Side-chain changes in a minibinder against a bacterial cytoplasmic protein

The target is a bacterial cytoplasmic protein, modelled with this sequence: MDLNQLVKQMIAFNKAVSDDNFRALTAAHEQTDRMVKQFWEKSPLFPDEGKKAVADWTKTHKKFCDDFKSRVDHNFQEAEYYFGNPKPTDK

The starting design is a 79-residue minibinder: SKMKKEMIGEMLEAILVEIFQIAVGIDNGEDKEELLKRAENALEQAKEVYEEIDPDDKQLKRPARIFISISKKLIKKLN

A model of the two together, with the target as the first chain:
């Protein structure tokens, strides 16, 4: 196996691990969003000002994570493109 | 760092889920001694995360303070 193919396999493996981690995170964020909308906002145990602040934060945090994932995916796309598109030798 | 901020956010989200599950457990009549242990752990975790948040990051500091406050209220209700 040449070095270029080894690097491609490492990139593909790390991308698969990254995709699995973000899939789990996305599922957790969606569950949290449902929990906040259905139960947290209506609970008498929590102060009303705190309810809105927490709901706003969960949305902001989800967007931050989505933006972070987009940057990671872009980095993988650049690496895949670099090693997937052989360049002419400058010799 | 954005990775540290993301990690802190995930820790806070886990605490939120735990606080929610404790509140549901109270409503469902689950064992108070077990729920109290969980609420005490949630309070400790929220305090630890709060201390790791950048003093200038009010966006993360605010939910952390709220979780500390709510955890204390859950402990009081369970005692």
């Amino acid at each position: 196996m040449d070095l270029n193919q080894l690097v491609k396999q490492m990139i593909a493996f790390n991308k698969a691990v990254s995709d699995d981690n973000f899939r789990a995170l996305t599922a957790a964020h969606e569950q949290t969003d449902r929990m906040v909308k259905q139960f947290w906002e209506k609970s008498p145990l929590f102060p009303d000002e705190g309810k809105k602040a927490v709901a706003d934060w969960t949305k902001t945090h989800k967007k931050f994570c989505d933006d972070f994932k987009s940057r990671v995916d872009h980095n993988f796309q650049e690496a895949e493109y670099y090693f997937g598109n052989p360049k002419p030798t400058d010799k | 760092s954005k990775m540290k901020k993301e990690m802190i956010g995930e820790m806070l989200e886990a605490i939120l889920v735990e606080i929610f599950q404790i509140a549901v457990g109270i409503d469902n009549g689950e064992d108070k001694e077990e729920l109290l242990k969980r609420a005490e752990n949630a309070l400790e975790q929220a305090k630890e995360v709060y201390e790791e948040i950048d003093p200038d990051d009010k966006q993360l500091k605010r939910p952390a303070r709220i979780f500390i406050s709510i955890s204390k209220k859950l402990i009081k209700k369970l005692n």

All structures and binding effects described here are computed, and experiments would be needed to confirm them.

The first design carries L16F, in helix 1 of the binder, and is predicted to bind far worse than the starting design. Leu16 rests against the target's Met35, Trp40 and Val54, whereas the Phe16 design cannot be placed on the target with confidence. A rigid aromatic ring may be too bulky for the space that leucine fills. The starting design remains the running best.

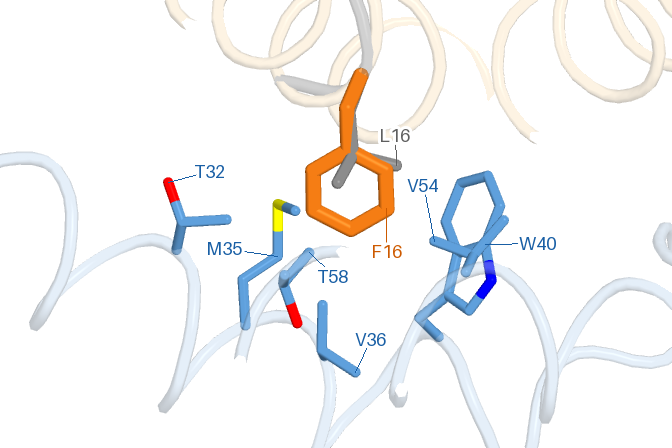
L16F overlaid on the earlier pose, with the old side chain in gray, the new one in orange, and target residues including Met35, Trp40 and Val54 in blue. Dashes in these pictures mark polar contacts in a single prediction; the text goes by what most predictions agree on, which may be fewer bonds.

I66W, in helix 3, is predicted to diminish binding. The binder's Ile66 lies against target Gly50 and Val54, and no reliable complex emerges with tryptophan in its place. Glycine lets a neighboring helix approach closely, so a large indole here could hold the two proteins apart.

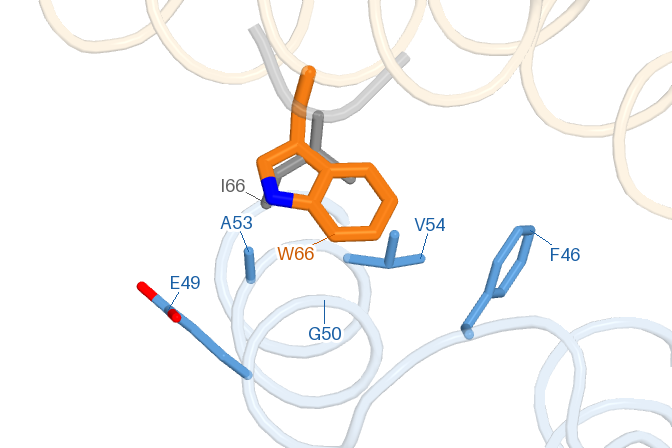
I66W beside target Gly50, Ala53 and Val54.

With K73L, also in helix 3, the design underperforms in silico by a wide margin. Binder Lys73 only grazes the target's loop residues Leu45 and Pro47, and the position of the Leu73 design on the target is uncertain. Such marginal contacts do not explain so large a loss.

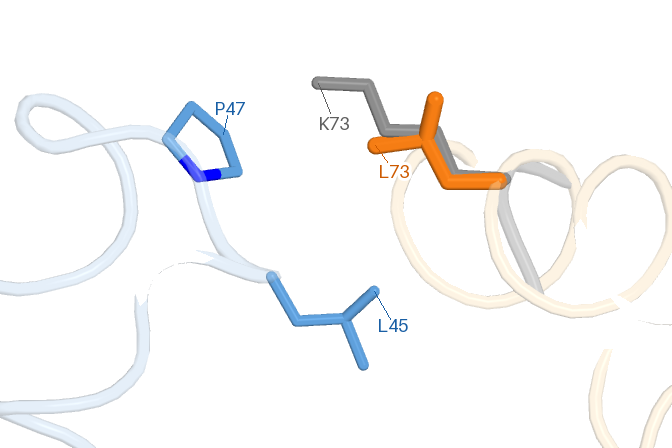
K73L near target Leu45 and Pro47.

Combining E13P in helix 1 with P63I in helix 3 gives a design predicted to bind worse. In the running best, Glu13 hydrogen-bonds to target His29 and Thr32, and Pro63 touches target Trp57; the changed binder has no dependable bound structure. Proline cannot make those hydrogen bonds and tends to disrupt the middle of a helix, making E13P the likelier cause, although it is not tested alone.

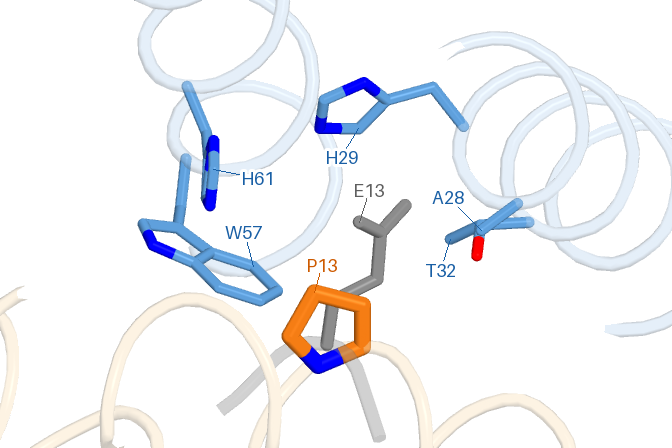
E13P with target His29, Thr32, Trp57 and His61.

Pairing K2D in helix 1 with P63I is predicted to boost binding. Binder Lys2 places a positive charge close to target Arg71, whereas Asp2 forms a salt bridge with that arginine and also touches target Phe64. Ile63 keeps the proline's contact with target Trp57 and extends it to Ala53 and Val54. Elsewhere, binder Glu6 and Phe67 lose contact with target Phe64 and Trp57, respectively. Both the charge reversal and the broader nonpolar packing plausibly help, but their shares cannot be separated. This design becomes the running best.

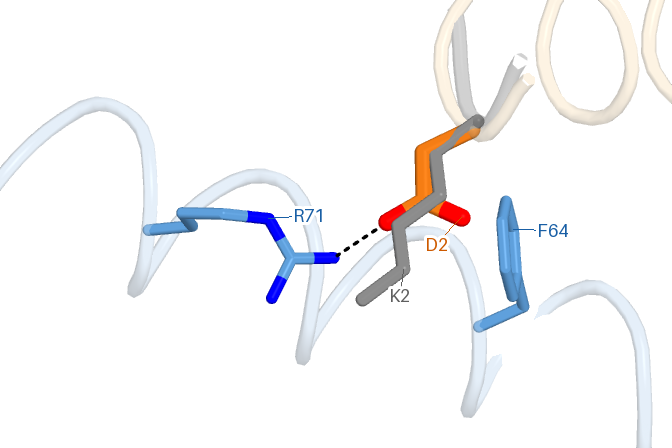
K2D next to target Phe64 and Arg71.

On that background, I63Y underperforms in silico. Tyr63 still meets target Trp57 and makes hydrogen bonds to target Asp56 and Thr60, but it gives up the isoleucine's packing against Ala53 and Val54. Binder Leu60 also parts from Trp57, and binder Glu10 loses its hydrogen bond to target His29. The new polar contacts apparently fail to repay the loss of a compact nonpolar fit.

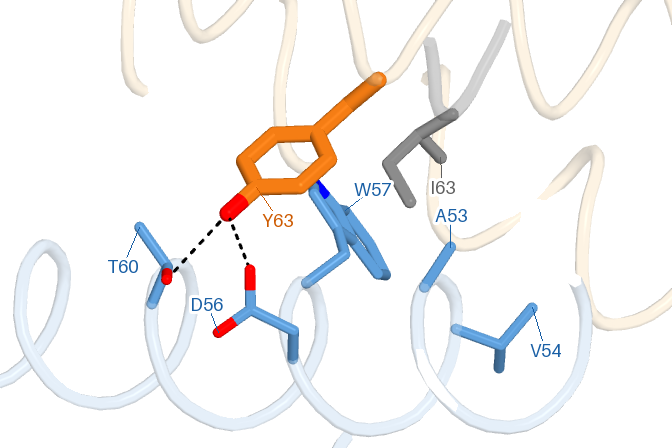
I63Y among target Ala53, Val54, Asp56, Trp57 and Thr60.

E10D and L12A, made together in helix 1, leave predicted binding about the same. The shorter Asp10 retains a hydrogen bond to target His61 but no longer reaches His29 or Leu25, while Ala12 touches target Trp57 as leucine does. Binder Gln59 gains a hydrogen bond to target Thr60, which may offset the losses. Neither change is kept.

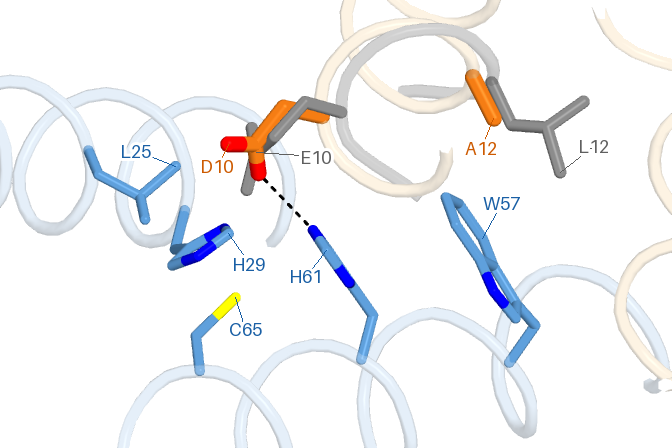
E10D and L12A with target Leu25, His29, Trp57 and His61.

The helix 1 change I19L performs on a par with the running best in silico. Ile19 has no consistent target contact in this background, and Leu19 merely brushes target Phe46, while binder Leu16 loses contact with target Met35. An exchange of similar side chains at the edge of the interface seems to matter little, and Ile19 stays.

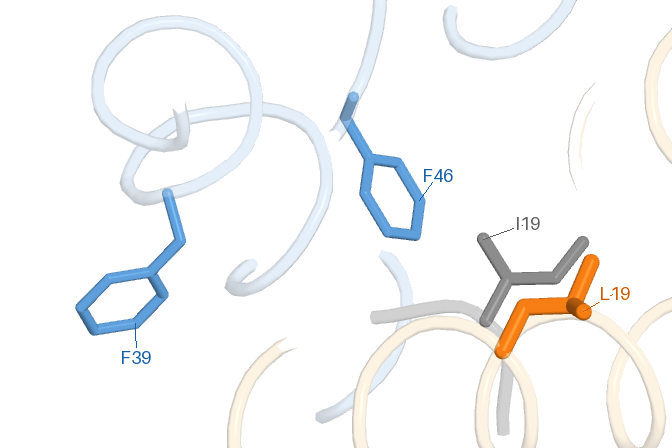
I19L near target Phe39 and Phe46.

A design with D2S in helix 1 and F67K in helix 3 is predicted to bind far worse, and its placement on the target is unresolved. Serine cannot reproduce the salt bridge from Asp2 to target Arg71, and lysine brings a charge to where Phe67 meets the nonpolar target Val54. Either change, or both, could be responsible.

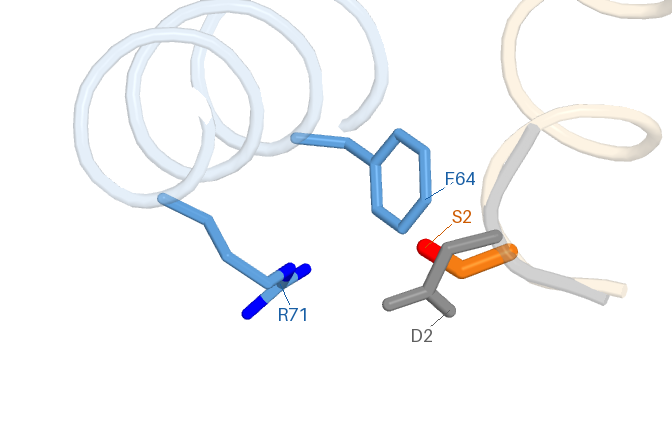
D2S superimposed on the earlier pose, with target Phe64 and Arg71.

E6L, in helix 1, outperforms the running best in silico. Both Glu6 and Leu6 sit against target Cys65 and Phe68, so the partners are unchanged. The gain probably comes from their chemistry: leucine covers this nonpolar patch without the cost of drawing a carboxylate out of water. E6L joins K2D and P63I in the running best.

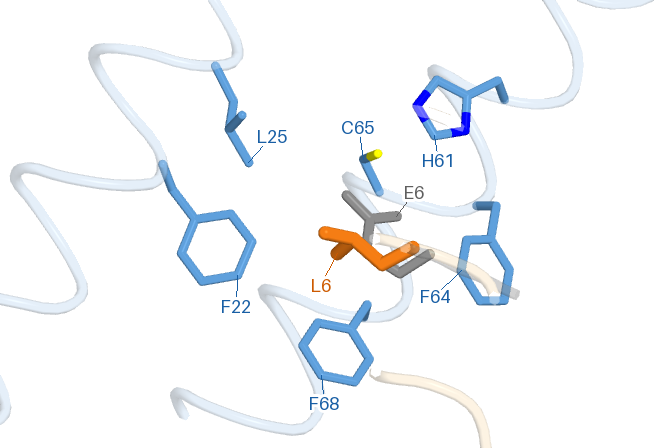
E6L facing target Phe64, Cys65 and Phe68.

Further along helix 1, F20I is predicted to boost binding. In the running best, Phe20 contacts only target Met35, whereas Ile20 reaches Met35, Phe39 and Trp40. The smaller, branched side chain appears to nest among the target's aromatic rings more readily than another ring does. This change is also carried forward.

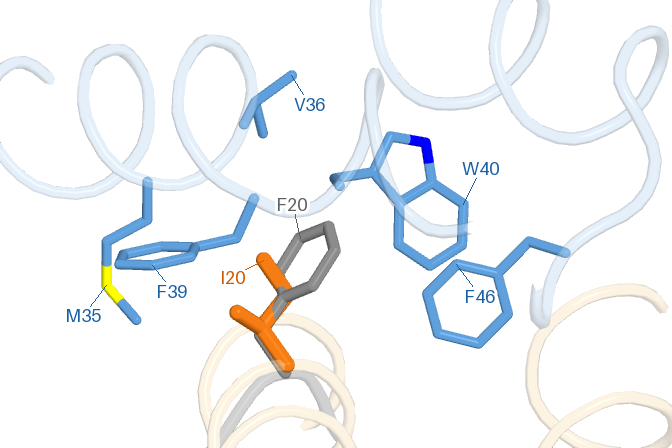
F20I with target Met35, Phe39 and Trp40.

The design bearing E13N is predicted to bind worse than this updated running best. Asn13 preserves the glutamate's hydrogen bond and packing with target Thr32 but loses its contacts with target Trp57 and His61. New contacts from binder Glu10 to target His29 and from binder Gln21 to target Met35 do not make up the difference. Asparagine is probably too short to span this site.

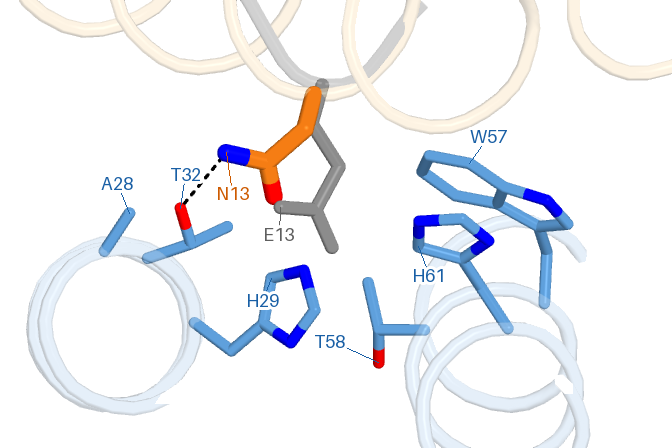
E13N beside target Thr32, Trp57 and His61.

Introducing I19Y in helix 1 together with R62Y in helix 3 has no appreciable effect on predicted binding. Ile19 now touches target Phe46, and Tyr19 does the same. Tyr62 trades the arginine's salt bridge with target Glu49 for a glancing contact with target Ala53. Either that bridge contributes little or the changes offset each other, and the running best is unchanged.

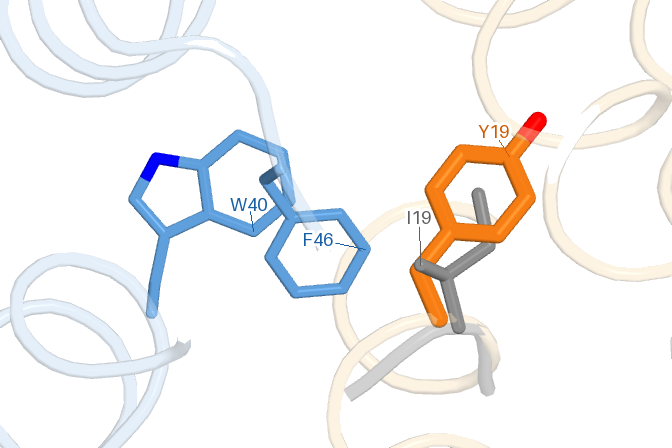
I19Y near target Trp40 and Phe46.

I63W and I70W, both in helix 3, are together predicted to diminish binding sharply. Trp63 contacts target Trp57 and Thr60 but abandons Ala53 and Val54, much as tyrosine does. Trp70 keeps the isoleucine's contacts with target Trp40 and Phe46 and adds Gly50 and Val54. Although helix 1 picks up some contacts, binder Leu16, Leu60 and Ile66 separate from target Trp40, Trp57 and Val54, respectively. The added bulk seems to displace existing packing, though neither tryptophan can be singled out.

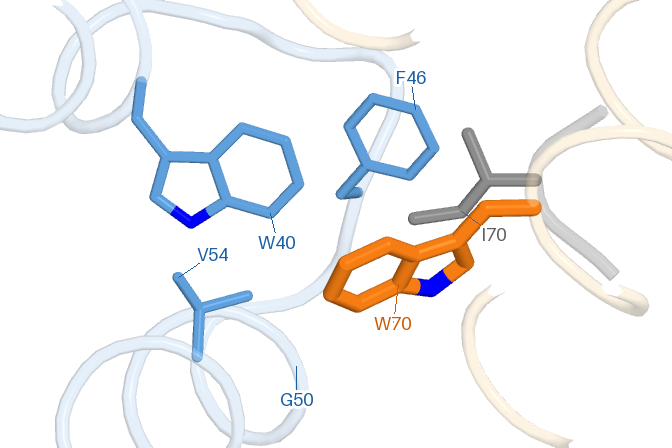
I70W among target Trp40, Phe46, Gly50 and Val54.

With E13M, the binder is predicted to bind about as well as the running best. Met13 gives up the hydrogen bond to target Thr32, yet stays against Thr32, Trp57 and His61 and also reaches target His29 and Thr58. Wider packing may compensate for the missing bond. Taken with E13N, this suggests that reach matters more here than hydrogen bonding alone. Glu13 is retained.

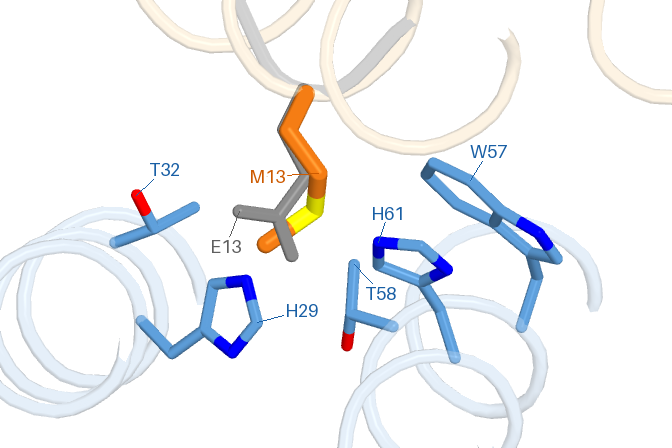
E13M with target His29, Thr32, Trp57, Thr58 and His61.

K5M in helix 1, combined with I66M in helix 3, underperforms heavily in silico. Met5 lies against target Phe64 just as Lys5 does, while Met66 shifts from the isoleucine's partner, target Val54, to Trp40 and Gly50. That shift and the result for I66W point to position 66 as sensitive to shape, but a contribution from K5M cannot be excluded.

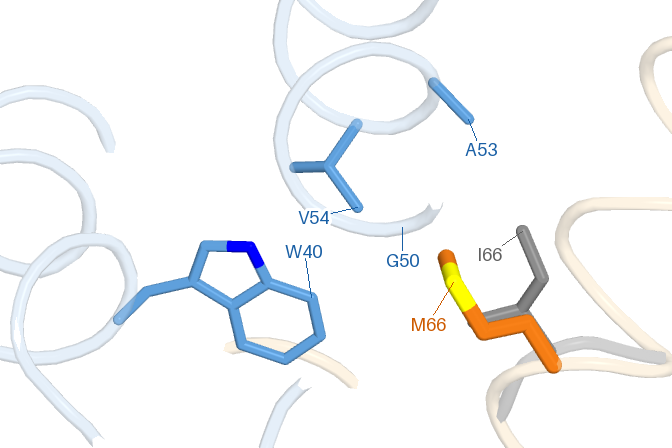
I66M beside target Trp40, Gly50 and Val54.

The best design overall carries K2D, E6L, F20I and P63I, has a confidently modelled interface, and is predicted to bind far better than the starting design. Its sequence is: SDMKKLMIGEMLEAILVEIIQIAVGIDNGEDKEELLKRAENALEQAKEVYEEIDPDDKQLKRIARIFISISKKLIKKLN

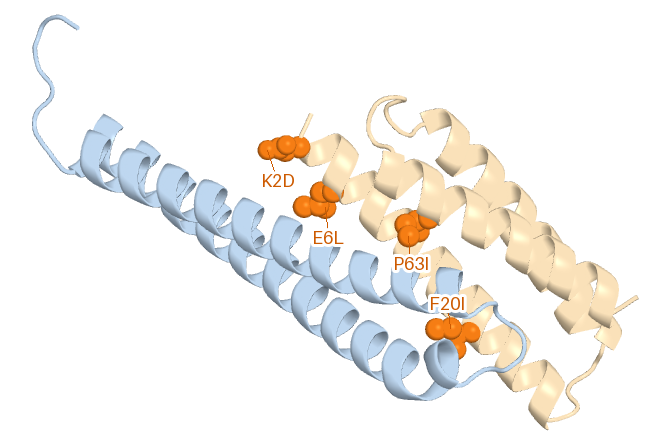
The final complex, with the target in pale blue, the binder in pale orange, and the side chains changed by K2D, E6L, F20I and P63I as orange spheres.

The predictions favor a binder that meets this target's largely nonpolar surface with medium-sized aliphatic side chains. Binder Leu16, Ile20, Ile63, Ile66 and Ile70, supported by Phe67, cover the region around target Trp40, Val54 and Trp57, while binder Leu6 suits target Cys65 and Phe68. Near target Arg71, an acidic residue at binder position 2 appears preferable, although that position is only ever changed alongside another. Binder position 13 does best with a long side chain, glutamate or methionine, that reaches from target Thr32 to Trp57 and His61. Binder positions 10, 12, 19 and 62 tolerate the changes tried.

The predictions weigh against aromatic bulk at binder positions 16, 20, 63 and 66, against asparagine at 13, and against replacing Lys73 with leucine. On the less direct evidence of paired changes, they also discourage proline at 13, methionine at 66, lysine at 67 and tryptophan at 70.